The target is the damage-inducible protein CinA from Neisseria gonorrhoeae: MDALHTIARNLTKKRQTVSCAESCTGGMLAAAFTSVAGSSQWFDQSFVTYSNKAKEYRLGVLPETLLEHGAVSRQTVYEMARGAKAVAQADYAVGISGIAGPGGGESKPVGTVWFGFAFPGGSCEAMRRFDGNRESVRAQAVAFALERLAGLVENGGDAV

The starting design is a 63-residue minibinder: MSPEHRDYVRRLRGLLAALRRDPGNVKLQTQFQRLLDAYIERIGDAKRADALLADFVAIVRTQ

Here is the predicted structure of the unmutated complex.
């Protein structure tokens, strides 16, 4: 069973919900969630916070975090995921911020993507550097987020 | 609610009250989030933490 259907089954069964905050993926993760019939049972809203101001005003990401660490950082995706979880009143939330290319940024390699996961048992962050063009980096980021989230919902929010 | 738990909530709500008067105050925003991180770590009441953070975001959005 693929990651997306694992997420849908577990959240439906437990009457839990997920939200997300997307920057470089531009809404592609939310689109994946809504591609599942019945997803309105476990997904009601998400946030495409493409600009730093959107991260600040929609999710409460600190201006100081963005100044000190940049938008593509562990600290930023932690705040994005936590903000999305709180604002959407969700049980789980994913934050994604990265450099899809072709241009770089923040003195970080193209393909660098940070992920934040907020869940009932706490939170965790991950970083990947994906190869490929802009579209490929964005697609791989969505796939990684779905795989990691599937593991979290299967384990009831306990990081393994 | 323990005295420590009650003290954290009082201090977090005090920062929210100050932020309602000055939503764009970056120092107060930072103080709130650092205290909230400490609250989560020391007390671990995730639902109350989410509620407080949602209030914070609602205030920041008004600036």
């Amino acid at each position: 069973m693929d990651a997306l259907h694992t997420i849908a089954r577990n959240l439906t069964k437990k009457r839990q919900t997920v939200s997300c905050a997307e920057s470089c993926t531009g809404g592609m993760l939310a689109a994946a969630f809504t591609s599942v019939a019945g997803s309105s049972q476990w997904f009601d809203q998400s946030f495409v916070t493409y600009s730093n101001k959107a991260k600040e005003y929609r999710l409460g990401v600190l201006p100081e975090t963005l100044l000190e660490h940049g938008a593509v950082s562990r600290q930023t995706v932690y705040e994005m995921a936590r903000g999305a979880k709180a604002v959407a009143q969700a049980d789980y939330a994913v934050g994604i911020s990265g450099i899809a290319g072709p241009g770089g940024g923040e003195s970080k390699p193209v393909g660098t993507v940070w992920f934040g996961f907020a869940f009932p048992g706490g939170s965790c962050e991950a970083m990947r550097r994906f190869d490929g063009n802009r579209e490929s980096v964005r697609a791989q980021a969505v796939a990684f987020a779905l795989e990691r989230l599937a593991g979290l919902v299967e384990n009831g929010g306990d990081a393994v | 609610m323990s005295p420590e738990h009650r003290d954290y909530v009082r201090r977090l709500r005090g920062l929210l009250a100050a932020l309602r008067r000055d939503p764009g105050n970056v120092k107060l925003q930072t103080q709130f989030q650092r205290l909230l991180d400490a609250y989560i770590e020391r007390i671990g009441d995730a639902k109350r933490a989410d509620a407080l953070l949602a209030d914070f975001v609602a205030i920041v959005r008004t600036q």

The site on CinA is mostly helical, with a loop carrying Gly60 and Leu62. Its nonpolar residues, including Leu59, Ala86 and Val87, sit among charged ones such as Glu64, Arg82 and Lys85. The binder meets this surface with helices 2 and 3.

All structures and outcomes here are computed, not measured. Each mutant is built on, and compared with, the best design so far, called the template.

## Mutant 1: Thr30 and Ile40

With isoleucine in place of Thr30 and valine in place of Ile40, both on helix 2, predicted binding decreases. Thr30 hydrogen-bonds to target Glu64, whereas isoleucine can only rest against it, and binder Arg34 also loses its salt bridge to that glutamate. Position 40 gives up only marginal contacts. The lost polar pairings are the likelier cause, though neither substitution is tested alone.

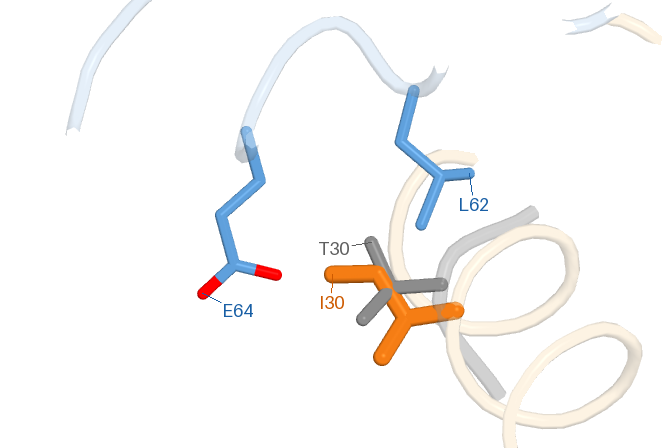
Isoleucine (orange) in place of Thr30 (gray), with target Leu62 and Glu64 (blue). Each close-up shows one of several predicted models, with close polar atoms joined by dashes; the text goes by what most predictions agree on, which may be fewer bonds.

## Mutant 2: Leu53

Putting tryptophan in place of Leu53 greatly loosens the template's predicted grip. The leucine, on helix 3, nestles against target Arg82 and Ala86, while the mutant cannot be placed reliably on CinA. The indole ring is probably too large for this space.

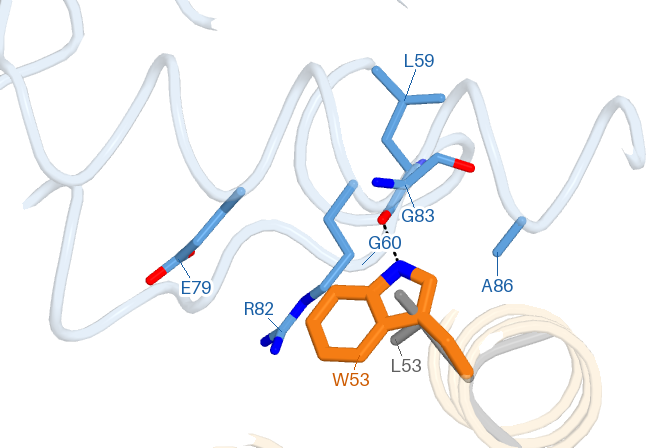
Tryptophan in place of Leu53, with target Leu59, Arg82, Gly83 and Ala86.

## Mutant 3: Gln63

The computed effect of glycine in place of Gln63 is unfavorable for binding. This last residue of the binder has no stable partner as glutamine and only grazes target Tyr57 as glycine. The contacts do not explain the loss.

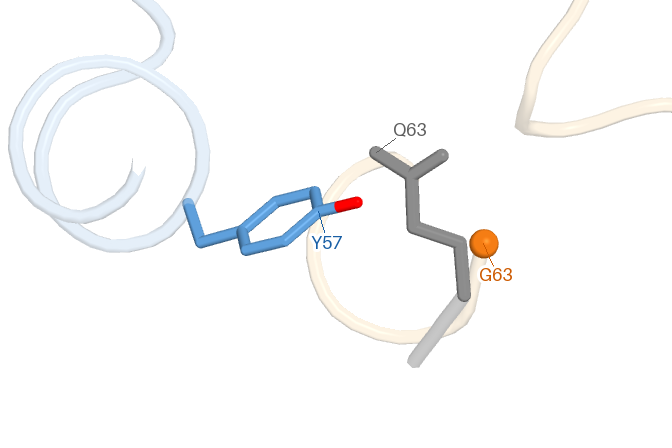
Glycine in place of Gln63, with target Tyr57.

## Mutant 4: Gln29 and Asp37

Here arginine in place of Gln29 and leucine in place of Asp37 sharply lower predicted binding. On helix 2, Gln29 only brushes target Leu62 and Pro63, but Asp37 hydrogen-bonds to target Tyr78 and forms a salt bridge with Arg82. Leucine can do neither, which may be why no convincing complex emerges, although this pair cannot separate the two effects.

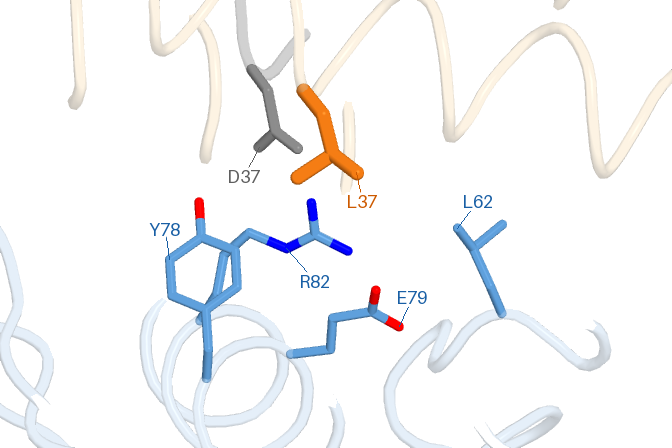
Leucine in place of Asp37, with target Tyr78, Glu79 and Arg82.

## Mutant 5: Leu53 and Val57

With arginine in place of Leu53 and isoleucine in place of Val57, affinity is estimated to be far below the template's. Val57 lies one turn beyond Leu53, against target Arg58, Leu59 and Val87. The mutant's placement is uncertain, but a positive charge near target Arg82, extra bulk at position 57, or both could disrupt this packing.

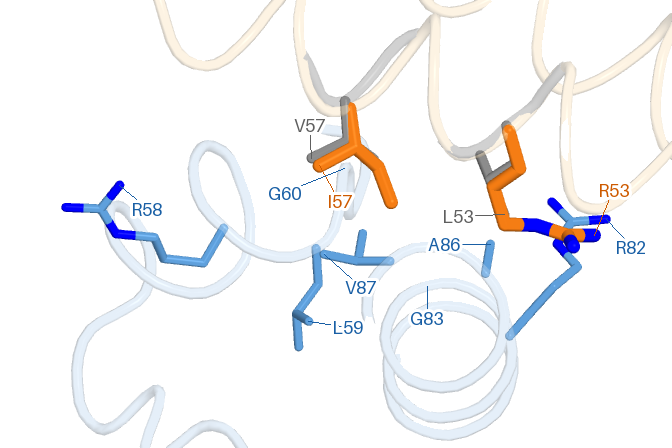
Arginine in place of Leu53 and isoleucine in place of Val57, overlaid on the template's pose, with target Leu59, Arg82, Ala86 and Val87.

## Mutant 6: Ala46

For glutamate in place of Ala46, the predicted change in binding is an increase. The alanine, on helix 3, makes no lasting contact with CinA. Glutamate reaches target Gly121, lying against it and hydrogen-bonding to its backbone, so the gain plausibly comes from extending the interface. This mutant becomes the template.

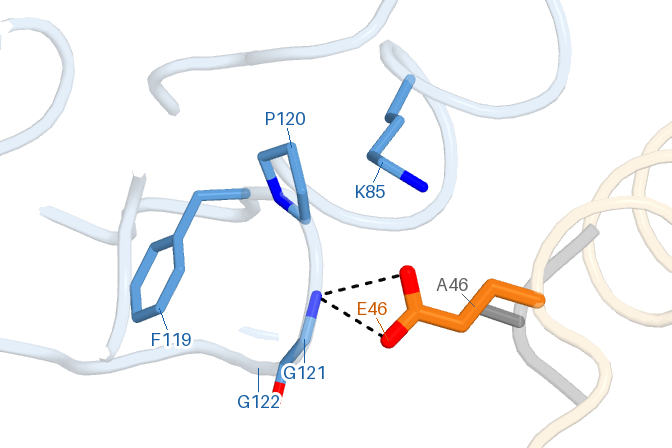
Glutamate in place of Ala46, with target Lys85, Pro120 and Gly121.

## Mutant 7: Leu36

Grafting isoleucine onto the template in place of Leu36 loosens its modelled grip considerably. Both side chains only skim target Arg82. Elsewhere, binder Val26 leaves target Pro63, while binder Asp37 and Glu46 gain contacts, including a salt bridge from Glu46 to target Lys85. These mixed changes do not readily explain so large a loss, though branching close to the backbone may suit helix 2 poorly.

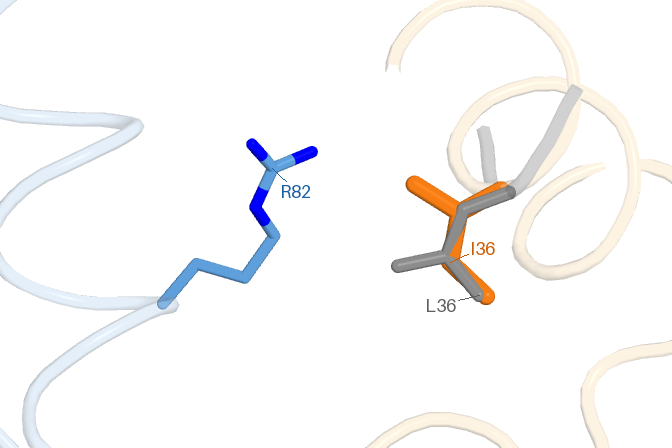
Isoleucine in place of Leu36, with target Arg82.

## Mutant 8: Asp37 and Gln63

Serine in place of Asp37, together with tyrosine in place of Gln63, is predicted to be strongly unfavorable for binding. Serine loses the aspartate's links to target Tyr78 and Arg82, while position 63 lies against target Tyr57 in both this template and the mutant. Target Arg82 also loses its hydrogen bond to binder Gln33 and pairs with binder Asp50, and binder Val26 parts from target Pro63. Suspicion falls on the serine, without proof.

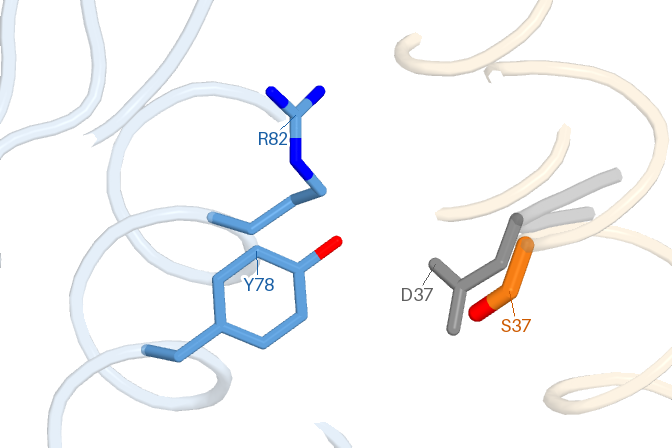
Serine in place of Asp37, with target Tyr78 and Arg82.

## Mutant 9: Glu46 and Asp50

Here asparagine in place of Glu46 and isoleucine in place of Asp50 lower computed binding steeply. In the template, Glu46 holds target Gly121, and Asp50 forms a salt bridge with target Lys85 while touching Ala86. The mutant has no dependable bound arrangement. Removing both acids from this part of helix 3 may leave target Lys85 without a partner.

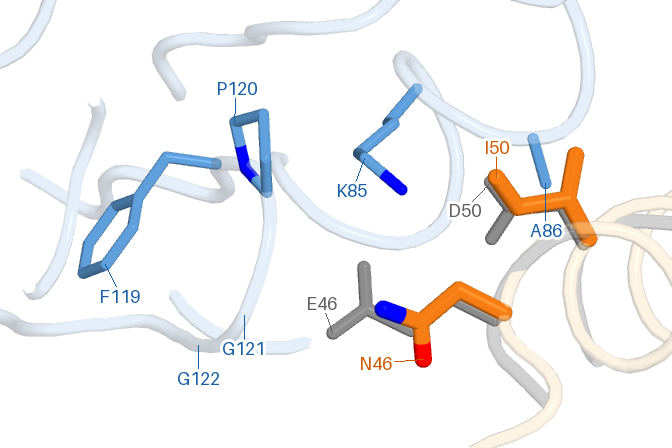
Asparagine in place of Glu46 and isoleucine in place of Asp50, overlaid on the template's pose, with target Lys85, Ala86 and Gly121.

## Mutant 10: Glu46 and Asp50

With methionine in place of Glu46 and proline in place of Asp50, estimated affinity is much lower than the template's. No trustworthy complex is available to inspect. Proline cannot replace the salt bridge to target Lys85, and because it lacks a backbone amide hydrogen it may also distort helix 3.

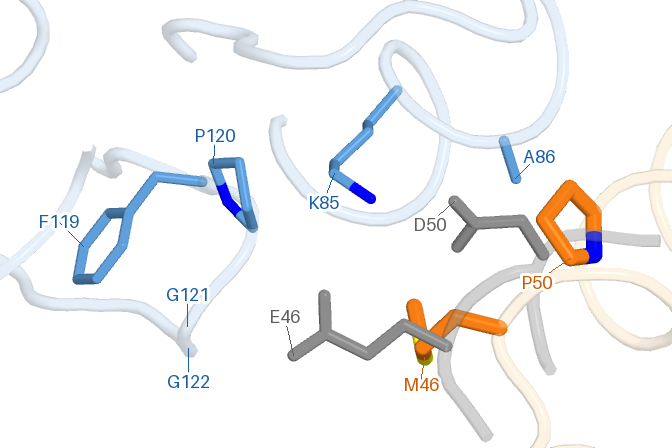
Methionine in place of Glu46 and proline in place of Asp50, with target Lys85, Ala86 and Gly121.

## Mutant 11: Leu53 and Arg61

Threonine in place of Leu53 and glutamine in place of Arg61 give a large decrease in predicted binding. Glutamine should ease the repulsion between binder Arg61 and target Arg58, yet the mutant finds no clear position on CinA. Threonine is probably too short and polar to fill the leucine's place against target Arg82 and Ala86, though it is not tested alone.

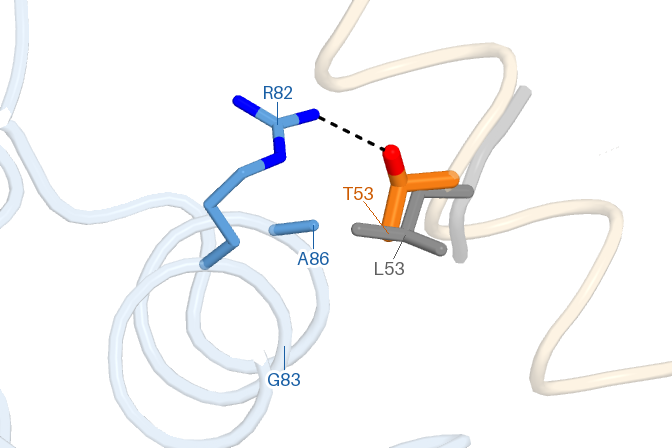
Threonine in place of Leu53, with target Arg82, Gly83 and Ala86.

## Mutant 12: Gln29

Introducing arginine in place of Gln29 leaves the predicted grip about the same. The longer side chain adds glancing contacts with target Glu56 and Tyr57 to those with Leu62 and Pro63, while binder Val26 slips off target Pro63. The substitution is not kept. Its neutrality suggests that leucine at position 37 drives the loss in mutant 4, albeit on an earlier template.

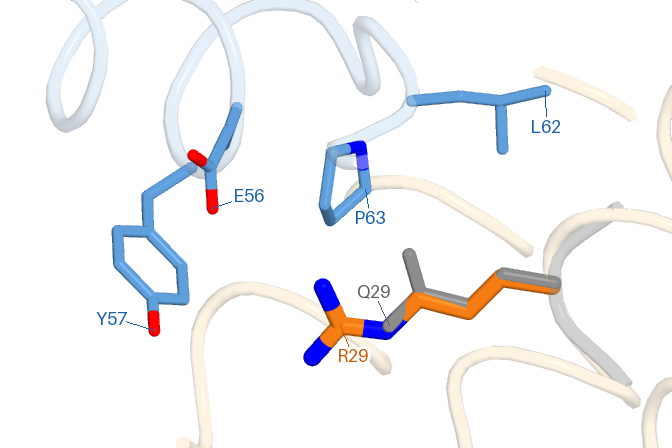
Arginine in place of Gln29, with target Glu56, Tyr57, Leu62 and Pro63.

## Mutant 13: Gln29

The expected effect of isoleucine in place of Gln29 is highly unfavorable for binding. Glutamine's faint contacts with target Leu62 and Pro63 do not explain why the mutant cannot be docked with confidence. Since arginine is tolerated, the position may prefer a flexible, polar side chain that sits easily in a helix.

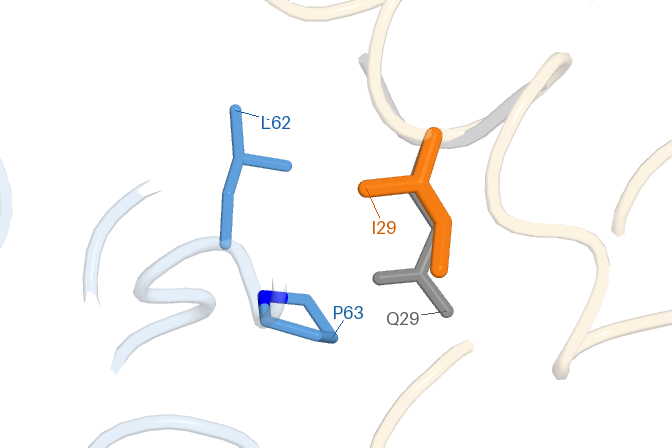
Isoleucine in place of Gln29, overlaid on the template's pose, with target Leu62 and Pro63.

## Mutant 14: Phe56

Here leucine in place of Phe56 greatly lowers predicted binding. The phenylalanine, on helix 3, covers target Gly60, whereas leucine keeps no consistent contact. Glycine leaves the loop's backbone exposed, and a broad, flat ring probably reaches that surface where the smaller leucine falls short.

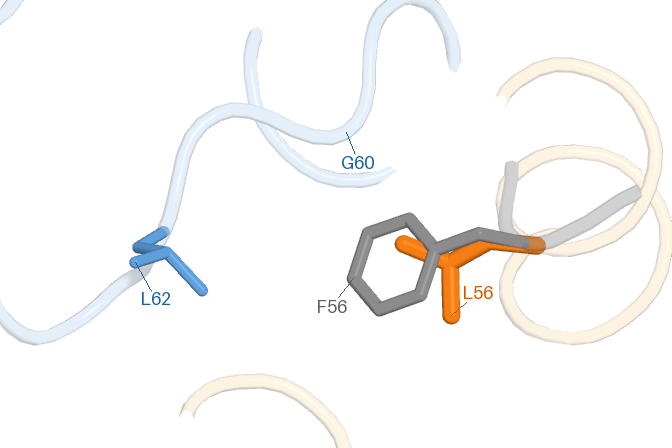
Leucine in place of Phe56, with target Gly60 and Leu62.

## Mutant 15: Glu46

With methionine in place of Glu46, affinity is estimated to be higher than the template's. The hydrogen bond to target Gly121 disappears, and methionine only lightly meets target Arg82, Pro120 and Gly122.

The gain may come from shifts elsewhere. Binder Asp37 now leans on target Tyr78, and binder Ala54 on target Ala86. Target Arg82 trades its bonds to binder Gln33 and Asp37 for a salt bridge with binder Asp50, while binder Val57 leaves target Arg58. This mutant becomes the template, and it identifies proline as the damaging substitution in mutant 10.

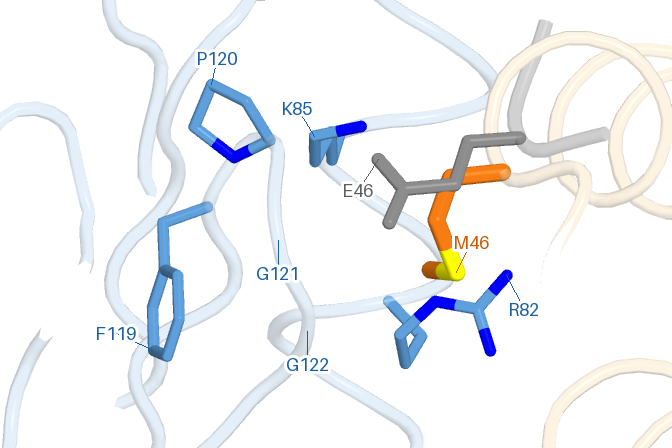
Methionine in place of Glu46, with target Arg82, Pro120, Gly121 and Gly122.

## Mutant 16: Leu53

For arginine in place of Leu53, the computed change in binding is a large decrease. Leucine's fit against target Arg82 and Ala86 gives way to a poorly defined complex, so arginine alone could account for mutant 5. Taken with the tryptophan and threonine mutants, this suggests a space suited to a medium-sized nonpolar side chain.

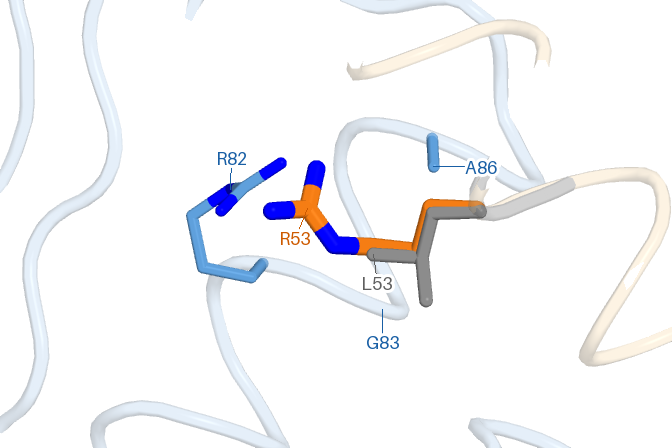
Arginine in place of Leu53, overlaid on the template's pose, with target Arg82, Gly83 and Ala86.

## Mutant 17: Gln33 and Leu36

Grafting tyrosine in place of Gln33 and aspartate in place of Leu36 improves the template's predicted grip. On helix 2, position 33 gives up a hydrogen bond to the backbone of target Gly60, but stays against target Leu62 and extends to Glu79. Aspartate forms a salt bridge with target Arg82 where Leu36 has no persistent contact, and binder Asp37 regains its own bridge to that arginine. Broader packing and better charge pairing may both contribute. Both substitutions enter the template.

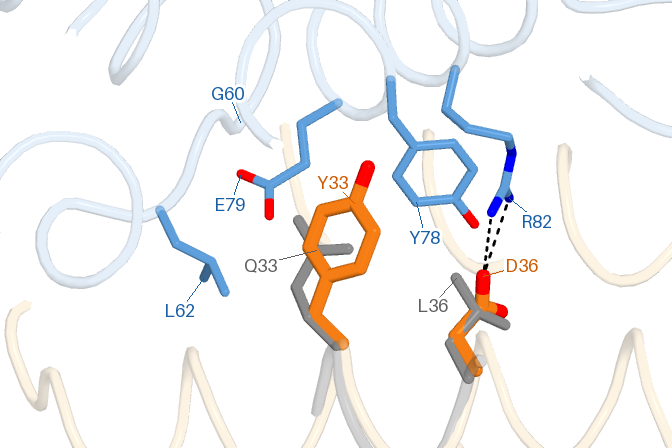
Tyrosine in place of Gln33 and aspartate in place of Leu36, with target Gly60, Leu62, Glu79 and Arg82.

## Mutant 18: Arg61

Lysine in place of Arg61 is predicted to be roughly neutral for binding. The arginine, near the end of helix 3, scarcely meets target Tyr57 and Arg58. Lysine keeps a positive charge near target Arg58, so the local chemistry probably changes little. The template retains arginine.

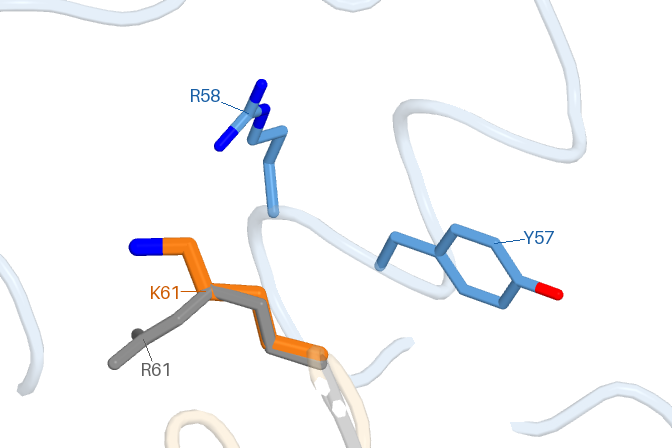
Lysine in place of Arg61, with target Tyr57 and Arg58.

## The resulting design

The best design overall is mutant 17: MSPEHRDYVRRLRGLLAALRRDPGNVKLQTQFYRLDDAYIERIGDMKRADALLADFVAIVRTQ

It carries tyrosine in place of Gln33, aspartate in place of Leu36 and methionine in place of Ala46. Its interface is modelled with confidence, and it is predicted to bind far better than the starting design.

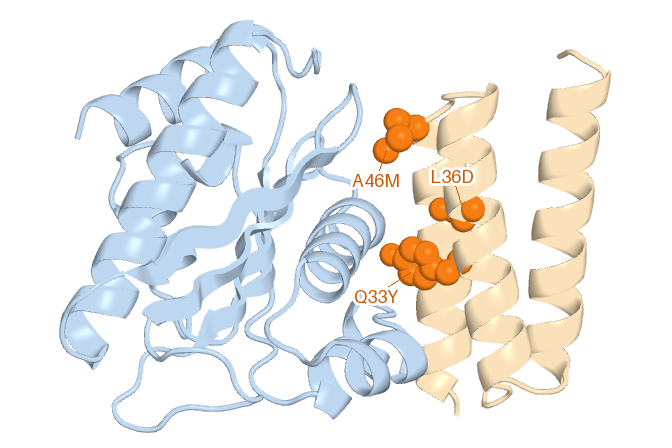
The final complex, with CinA in pale blue, the binder in pale orange and side chains that differ from the start as orange spheres.

## What CinA wants from a binder

The predictions favor a nonpolar strip on binder helix 3: leucine at 53 against target Arg82 and Ala86, an aromatic ring at 56 over target Gly60, alanine at 54 beside target Ala86, and valine at 57 against target Leu59 and Val87. Acids border this strip. Binder Asp36, Asp37 and Asp50 all pair with target Arg82, with Asp37 also holding target Tyr78 and Asp50 target Lys85.

On helix 2, the favored design sets Val26 against target Pro63, offers the hydroxyl of Thr30 to target Glu64, and lays Tyr33 across target Leu62 and Glu79. At the edge of the interface, binder position 46 does best with methionine, then glutamate, then alanine. Position 29 tolerates arginine, and 61 tolerates lysine.

The predictions disfavor bulky or positively charged residues at binder position 53, leucine at 56, proline at 50 and glycine at 63. Every mutant that removes Thr30, Asp37 or Asp50 also fares worse, though each carries a second substitution. Isoleucine is best avoided at 29 and 36, even though the residues it replaces hardly touch the target.